# A nanobody against toxin YoeB, one substitution at a time

The target is toxin YoeB from the Parcubacteria group, and the binder is a nanobody; both chains are numbered sequentially from their first residue.

Target sequence: MLIIYPSKKFEKSYKQLPKQIKIKAKQKDLIFRENPFDSRLKTHKLKGELKECYAYSVDYSYRVLFHFINRKTVLYLDIGTHRIYQ

Starting nanobody, the first working design: QVQLQESGGGLVQAGGSLRLSCAAAGRTFSSYAMGWFRQAPGKEREFVGTMLWALNETYYADSVKGRFIISRDNAKNTVYLQMNSLKPEDTAVYYCAATKPRDGPGYPEVYWGQGTQVTVSS

Structure prediction before any mutation:
Amino acid sequence: MLIIYPSKKFEKSYKQLPKQIKIKAKQKDLIFRENPFDSRLKTHKLKGELKECYAYSVDYSYRVLFHFINRKTVLYLDIGTHRIYQ
Amino acid sequence: QVQLQESGGGLVQAGGSLRLSCAAAGRTFSSYAMGWFRQAPGKEREFVGTMLWALNETYYADSVKGRFIISRDNAKNTVYLQMNSLKPEDTAVYYCAATKPRDGPGYPEVYWGQGTQVTVSS
């Protein structure tokens, strides 16, 4: 099971989420902790300035931006719509 | 492949400072995120801090925030951990790690150094 460290940015963004998205995010977070590459997450590596990072889907619109510190430890960087890639 | 060599550990009194180095050989490590971990006897290895090259950002565990500073020297392919206001609970073997996300599916590539001992006396 993964160890997760939330950044300050992630915490701030999470607090601003709609209630229904918070519920979905908690559900996806549990799946992520068990297997970050579970097909339901659609986890993928990013490019450009975010090339050290990955993202997974909370739903059609919302994503979690994260970085693997190692294979067991993850830094959550941000959560939001695809604008967090910009 | 990257080879990592930590140095700079030792014995220091509480309240003191120490600077660890992690030198990378074999590749320019600008494509790797660099992290520091530590492991005390009988405990799990724990995260200390990481530096993301492309974002030029650093992140720290709460237990060391404000006391430890990660920096880099690109010309020397070296990452540093400046440890200030050291406490006996900082006593551990300190490891550096280099992490590179893969282009394909799956976990990133991760490379570890051999570790360097830091002992903080009361």

Every structure and every outcome here is computed by a model, and none has been tested at the bench.

1. The first variant is L55V/G106D, and it is predicted to be tolerated, with affinity about level, so the working design stays as it is. L55 is in CDR2 and rests against the target's L50; V55 touches E49 instead. In CDR3, G106 only grazes the target's F37 and Y54, whereas D106 forms a backbone hydrogen bond to Y54. Nearby, P105 now reaches F37, but R102 comes close to R71, another positive charge. Gains and losses may offset each other, though the pair cannot be separated.

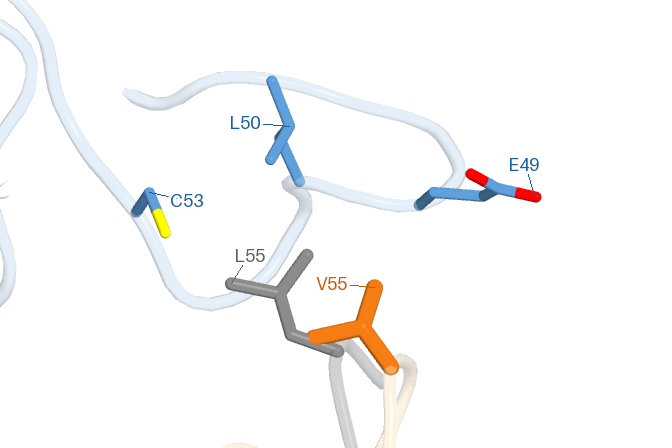
Close-up of L55V, with the old side chain in gray, the new one in orange and the target's E49, L50 and C53 in blue. Here and below, any dashes link polar atoms that lie close in one sampled model; a bond that most other predictions lack is treated as absent in the text.

2. Next comes Y59F, in CDR2. Predicted affinity is essentially unchanged, and the working design is kept. Y59 lies against the target's S7, L75 and L77, and F59 covers the same three residues. The substitution removes only a hydroxyl, which has no hydrogen bond to the target in the model. The aromatic ring probably does most of the work here. R102's backbone hydrogen bond to Y54 disappears, without visible cost.

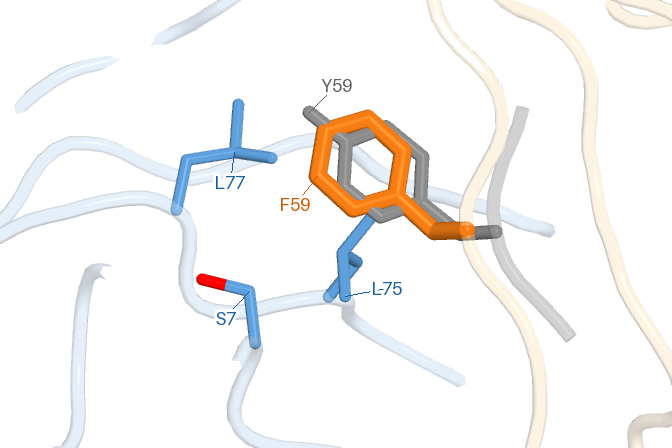
Close-up of Y59F beside the target's S7, L75 and L77.

3. The third variant is P108E, in CDR3. It is a far poorer predicted binder, and the working design does not change. P108 sits on the target's F68, and its backbone hydrogen bonds to R71. With E108, the model no longer places the binder with any confidence, so there are no new contacts to read. A likely reason is that a negatively charged side chain is a poor partner for the aromatic face of F68.

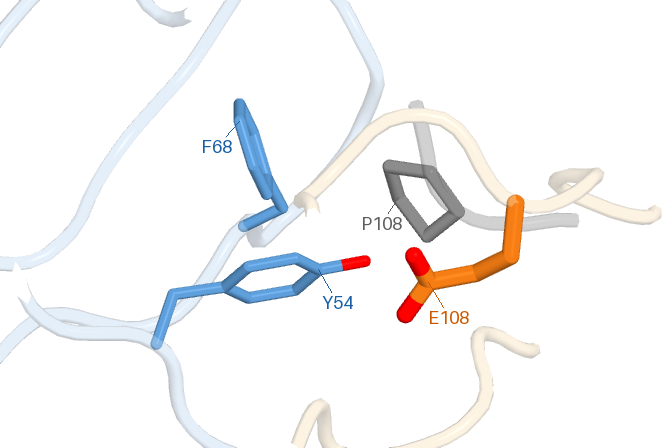
Close-up of P108E, laid onto the earlier design's pose, with the target's Y54 and F68.

4. Now G106S, the serine version of a position already seen as aspartate. It is predicted to be advantageous, and it becomes the working design. G106 makes only marginal contact with the target; S106 forms a backbone hydrogen bond to Y54, and the neighboring P105 settles against F37. K65, in the framework, also ends up near K8, a pairing of like charges that should not help. D106 showed the same hydrogen bond without a gain, but alongside L55V, so the contacts alone don't settle why serine does better. Serine is small and uncharged, which may suit this spot.

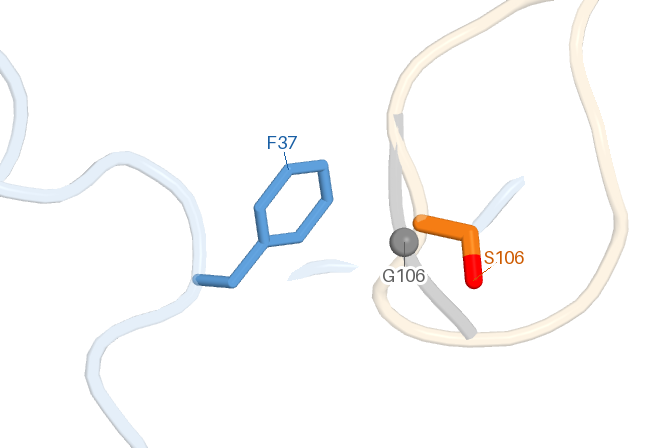
Close-up of G106S beside the target's F37.

5. R102H/S106W changes two CDR3 residues together. Predicted affinity decreases, and the working design, with S106, stands. Before the change, R102 and S106 each give a backbone hydrogen bond to the target's Y54. Afterward the model offers no reliable placement, so neither bond can be counted on. Tryptophan is much bulkier than serine and may not fit, but histidine at 102 could equally share the blame.

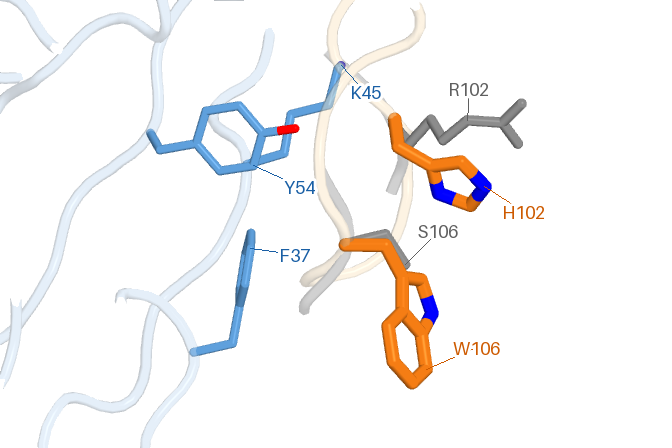
Close-up of R102H and S106W with the target's F37, K45 and Y54.

6. T99L, at the start of CDR3, is a poorer predicted binder and is not carried forward. The T99 side chain hydrogen bonds to the backbone of the target's I69. L99 still touches I69, but only through greasy contact, since leucine's side chain cannot hydrogen bond. That loss is a plausible reason for the drop. Contacts elsewhere thin out too: A54 leaves K51, and V110 leaves N70.

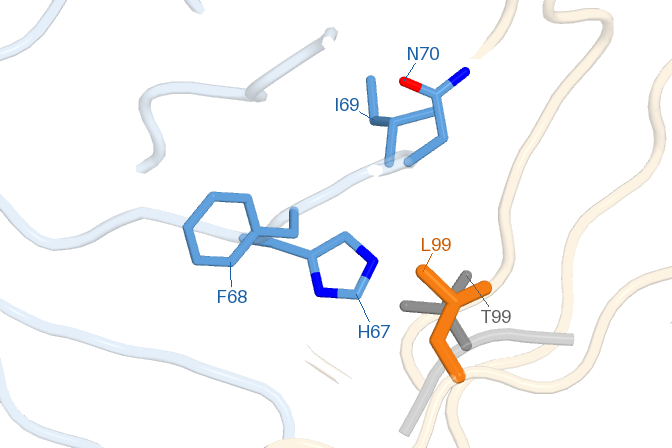
Close-up of T99L with the target's H67, F68, I69 and N70.

7. The next variant is A54G, in CDR2, and it is predicted to be strongly damaging. The working design keeps its alanine. A54 nestles against the target's K51 and E52, and its backbone hydrogen bonds to E52. With G54 the model has no trustworthy placement at all. Removing one methyl group sounds minor, but glycine also makes the chain more flexible, which may unsettle a loop whose backbone is in direct contact.

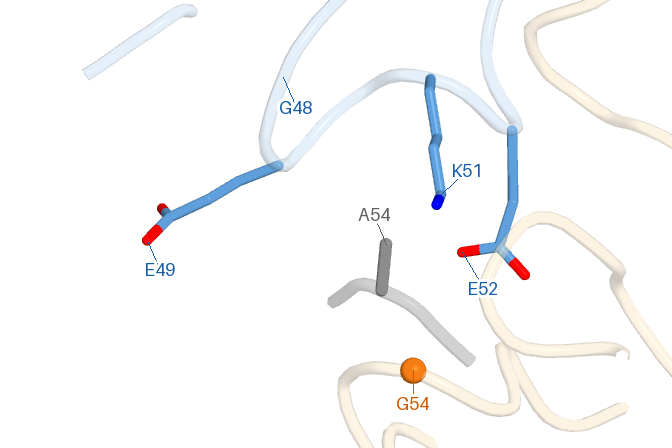
Close-up of A54G, laid onto the earlier design's pose, with the target's G48, E49, K51 and E52.

8. A54L/P105I returns to position 54 and adds a CDR3 change. The pair is predicted to be tolerated, neither better nor worse to any meaningful degree, and the working design remains. L54 keeps everything A54 had: contact with K51 and E52, and the backbone hydrogen bond to E52. I105 stays against F37, as P105 did. Both replacements are nonpolar, and the unchanged contacts fit the unchanged outcome.

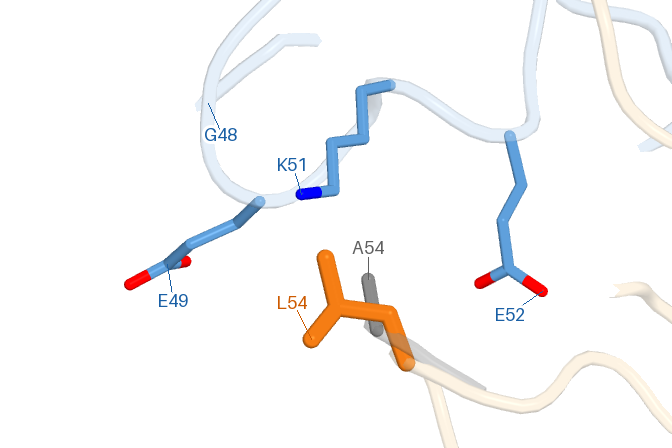
Close-up of A54L with the target's G48, E49, K51 and E52.

9. With Y107H, in CDR3, predicted affinity holds steady, and the working design is retained. Y107 spreads over the target's P36, F37, F68 and R71. H107 is smaller and keeps only F37 and R71. Histidine is still a flat, polar aromatic ring, which may be why the narrower contact is enough.

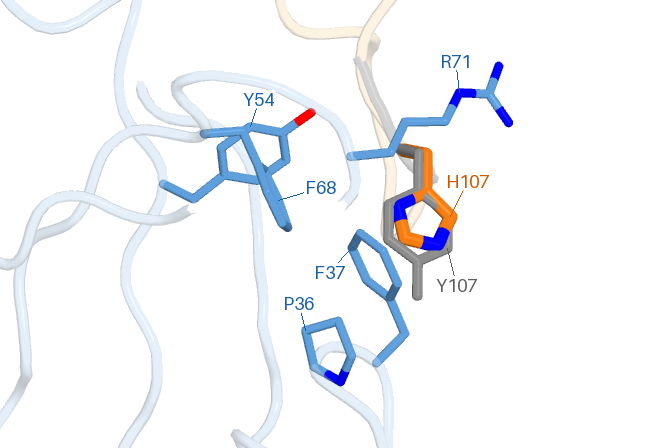
Close-up of Y107H with the target's P36, F37, Y54, F68 and R71.

10. L52M swaps one hydrophobic CDR2 side chain for another. It is a much poorer predicted binder, and L52 stays in the working design. L52 sits on the target's H67 and L77; for M52 there is no dependable pose to compare. Methionine is of similar size and also nonpolar, so the contacts don't explain a fall this large. Its floppier, unbranched chain may fit less well, but that is only a guess.

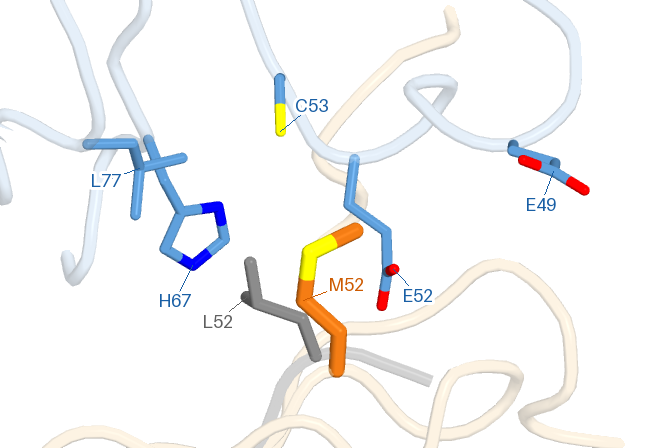
Close-up of L52M, laid onto the earlier design's pose, with the target's E49, E52, C53, H67 and L77.

11. L55R puts a long, positively charged side chain where L55 meets the target's L50. Predicted affinity is lower, and the variant is set aside. The binder shifts on the target, and R55 finds no lasting contact there. Arginine's charge gains nothing from a leucine, which probably contributes to the loss.

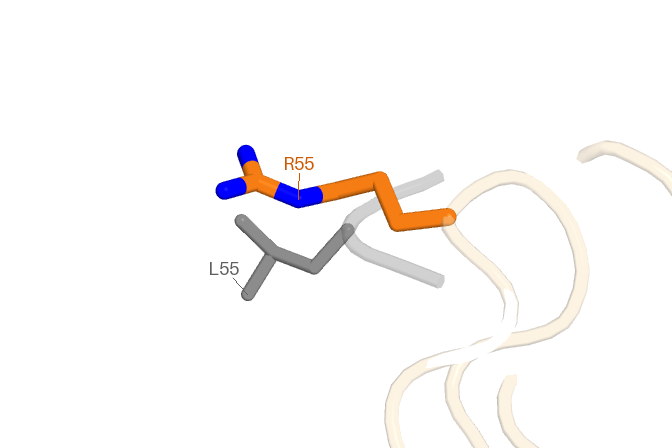
Close-up of L55R, with the old binder laid onto the new pose and no target residue near enough to be drawn.

12. Y107F takes only the hydroxyl from Y107. This is a poorer predicted binder, and the working design stands. The model moves the nanobody to a different site, where F107 touches the target's F10, Y14, A25, K26, D29 and Y76 rather than P36, F37, F68 and R71. Histidine was tolerated here, so a ring with some polarity may be what this position needs. That is tentative, because the model shows no hydrogen bond from the tyrosine hydroxyl.

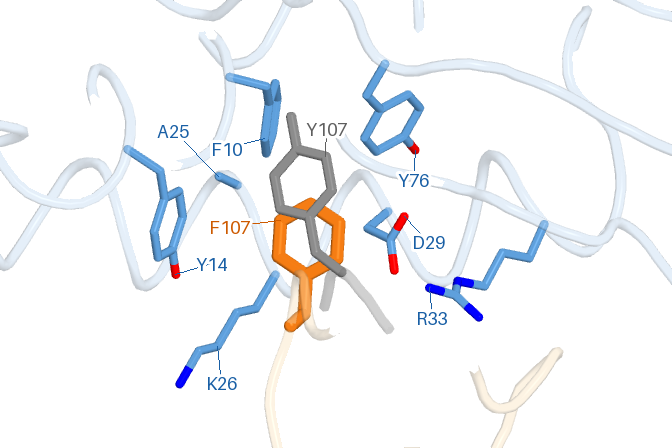
Close-up of Y107F, with the old binder laid onto the new pose and the target's F10, Y14, A25, K26, D29, R33 and Y76.

13. P101M, in CDR3, makes no real difference to predicted affinity, and the working design keeps its proline. P101 touches the target's K45, E52 and Y54. M101 holds all three and reaches H67 and F68 as well. More contact does not bring a better prediction here; a flexible side chain that must be held in place may cancel what it gains.

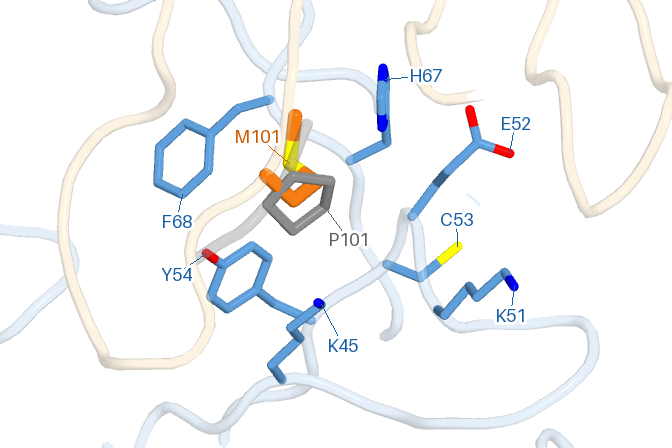
Close-up of P101M with the target's K45, K51, E52, C53, Y54, H67 and F68.

14. W53Q/P105S pairs a CDR2 change with a CDR3 change. Predicted affinity increases, and this variant becomes the working design. W53 meets the target only through a backbone hydrogen bond to E52, and Q53 keeps it. S105 stays against F37, as P105 did. The closeness of K65 to K8 also goes away. Giving up a large hydrophobic side chain that touches nothing on the target may cost little, but the two substitutions arrive together, so neither can claim the gain.

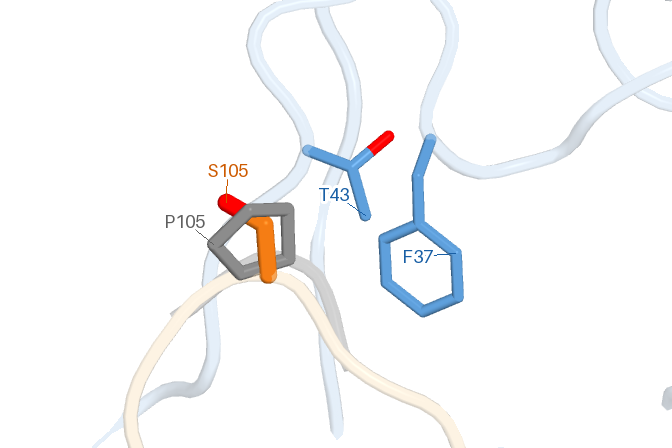
Close-up of P105S with the target's F37 and T43.

15. P101Y/S106M is predicted to be badly damaging, and the working design is unchanged. On paper it looks rich. Y101 lies against E52, Y54 and H67, and hydrogen bonds to H67 and to the backbone of F68. M106 adds contact with F37 and keeps the backbone hydrogen bond to Y54. Against that, residue 101 leaves K45, and R102's backbone bond moves from Y54 to K45. The contacts do not account for so large a drop, and the two changes cannot be told apart.

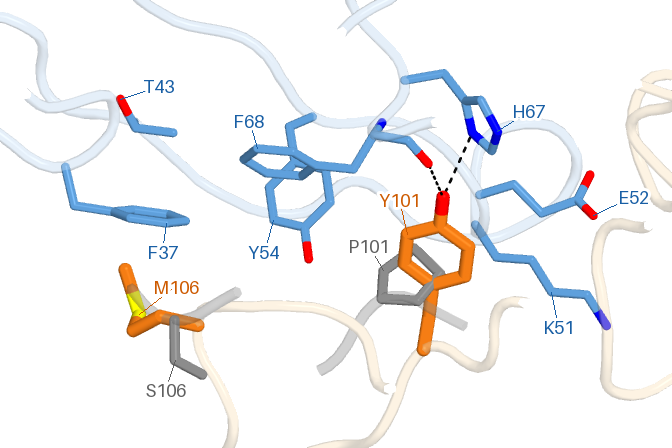
Close-up of P101Y and S106M with the target's F37, T43, K51, E52, Y54, H67 and F68.

16. L55Y/S106M brings methionine at 106 back with a different partner. It too is a far poorer predicted binder, and it is dropped. Y55 touches L50, L65 and L77 and hydrogen bonds to the backbone of I84, while M106 spreads over F37, T43, H44, K45 and Y54. In exchange, the salt bridge between the binder's D103 and the target's K45 is lost, and A54 leaves K51. The larger side chains may disturb the contacts around them, but which one matters more is unknown.

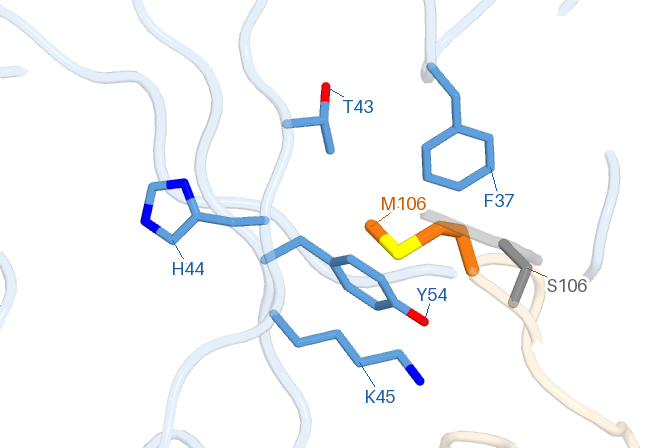
Close-up of S106M with the target's F37, T43, H44, K45 and Y54.

17. Y59E tests the CDR2 position where phenylalanine was accepted. Predicted affinity decreases, and Y59 remains in the working design. E59 still touches S7 and L75 but loses L77. A negative charge is a poor match for leucines, which offers a reasonable explanation.

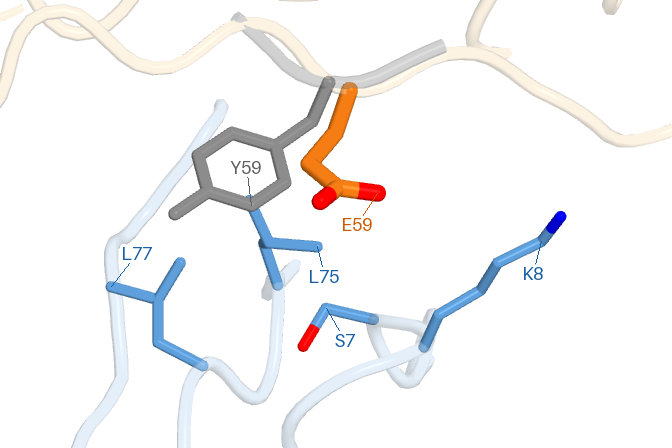
Close-up of Y59E with the target's S7, K8, L75 and L77.

18. A54G comes round again, now on a working design that carries Q53 and S105. Once more it is predicted to be severely damaging, and A54 stays. The alanine's contacts with K51 and E52, and its backbone hydrogen bond to E52, again give way to a pose the model cannot settle. The altered surroundings do not rescue glycine, in keeping with the idea that its flexibility is unwelcome.

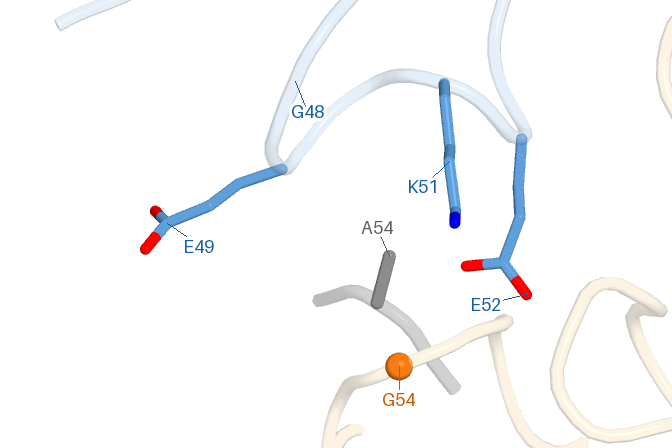
Close-up of A54G in the later working design, laid onto the earlier pose, with the target's G48, E49, K51 and E52.

19. G104S, in CDR3, is a better predicted binder and becomes the working design. G104 barely meets the target's K45 and Y54. S104 rests on H44, and its side chain hydrogen bonds to the backbone of K45, something glycine has no side chain to do. L55's backbone also gains a hydrogen bond to E52. There are losses: the T99 bond to I69, the R102 backbone bond to Y54, and the D103 salt bridge with K45. The new serine contact may outweigh them.

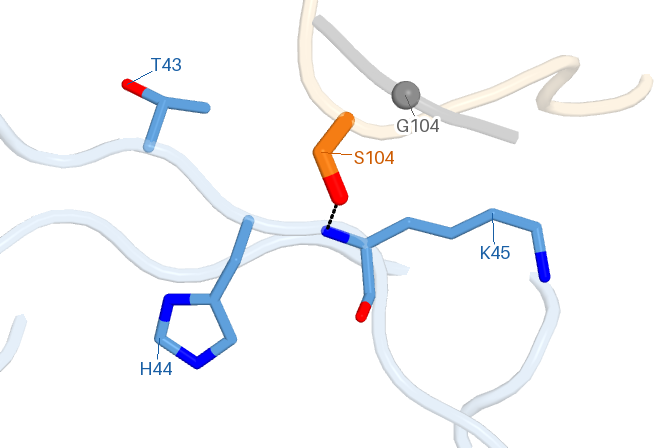
Close-up of G104S with the target's T43, H44 and K45.

That completes the series, and the G104S variant is the best design overall. It carries W53Q, G104S, P105S and G106S, and its predicted affinity is far higher than that of the starting nanobody.

Final design: QVQLQESGGGLVQAGGSLRLSCAAAGRTFSSYAMGWFRQAPGKEREFVGTMLQALNETYYADSVKGRFIISRDNAKNTVYLQMNSLKPEDTAVYYCAATKPRDSSSYPEVYWGQGTQVTVSS

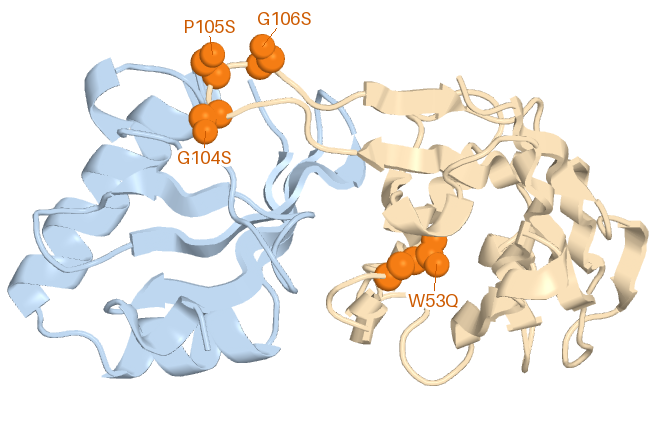
The whole final complex, with the target in pale blue, the binder in pale orange and the side chains that differ from the start as orange spheres.

So what does this target want from a binder? In CDR2, the predictions favor leucine at 52, against H67, and even methionine is a poor stand-in. Position 54 wants a small or medium nonpolar residue beside K51 and E52: alanine works, leucine is tolerated in a pair, and glycine fails twice. Position 55 favors leucine against L50. Arginine is worse there, and tyrosine fails in company with M106. Position 59 wants an aromatic ring over S7, L75 and L77, not a negative charge.

In CDR3, position 107 favors tyrosine, with histidine acceptable and phenylalanine not. Proline at 108 suits F68, and glutamate does not. Proline at 101 can become methionine without gain. Threonine is preferred to leucine at 99, though its hydrogen bond is absent from the final model, so that bond is not indispensable.

The clearest predicted gains come from serine in place of glycine at 104 and 106, facing the H44–K45 stretch and Y54. Bulky residues at 106 are best avoided, with some doubt, since tryptophan and methionine were only tried alongside other changes. Q53 and S105 look favorable as a pair, but their separate shares are unknown. Above all, a longer list of contacts does not guarantee a better prediction.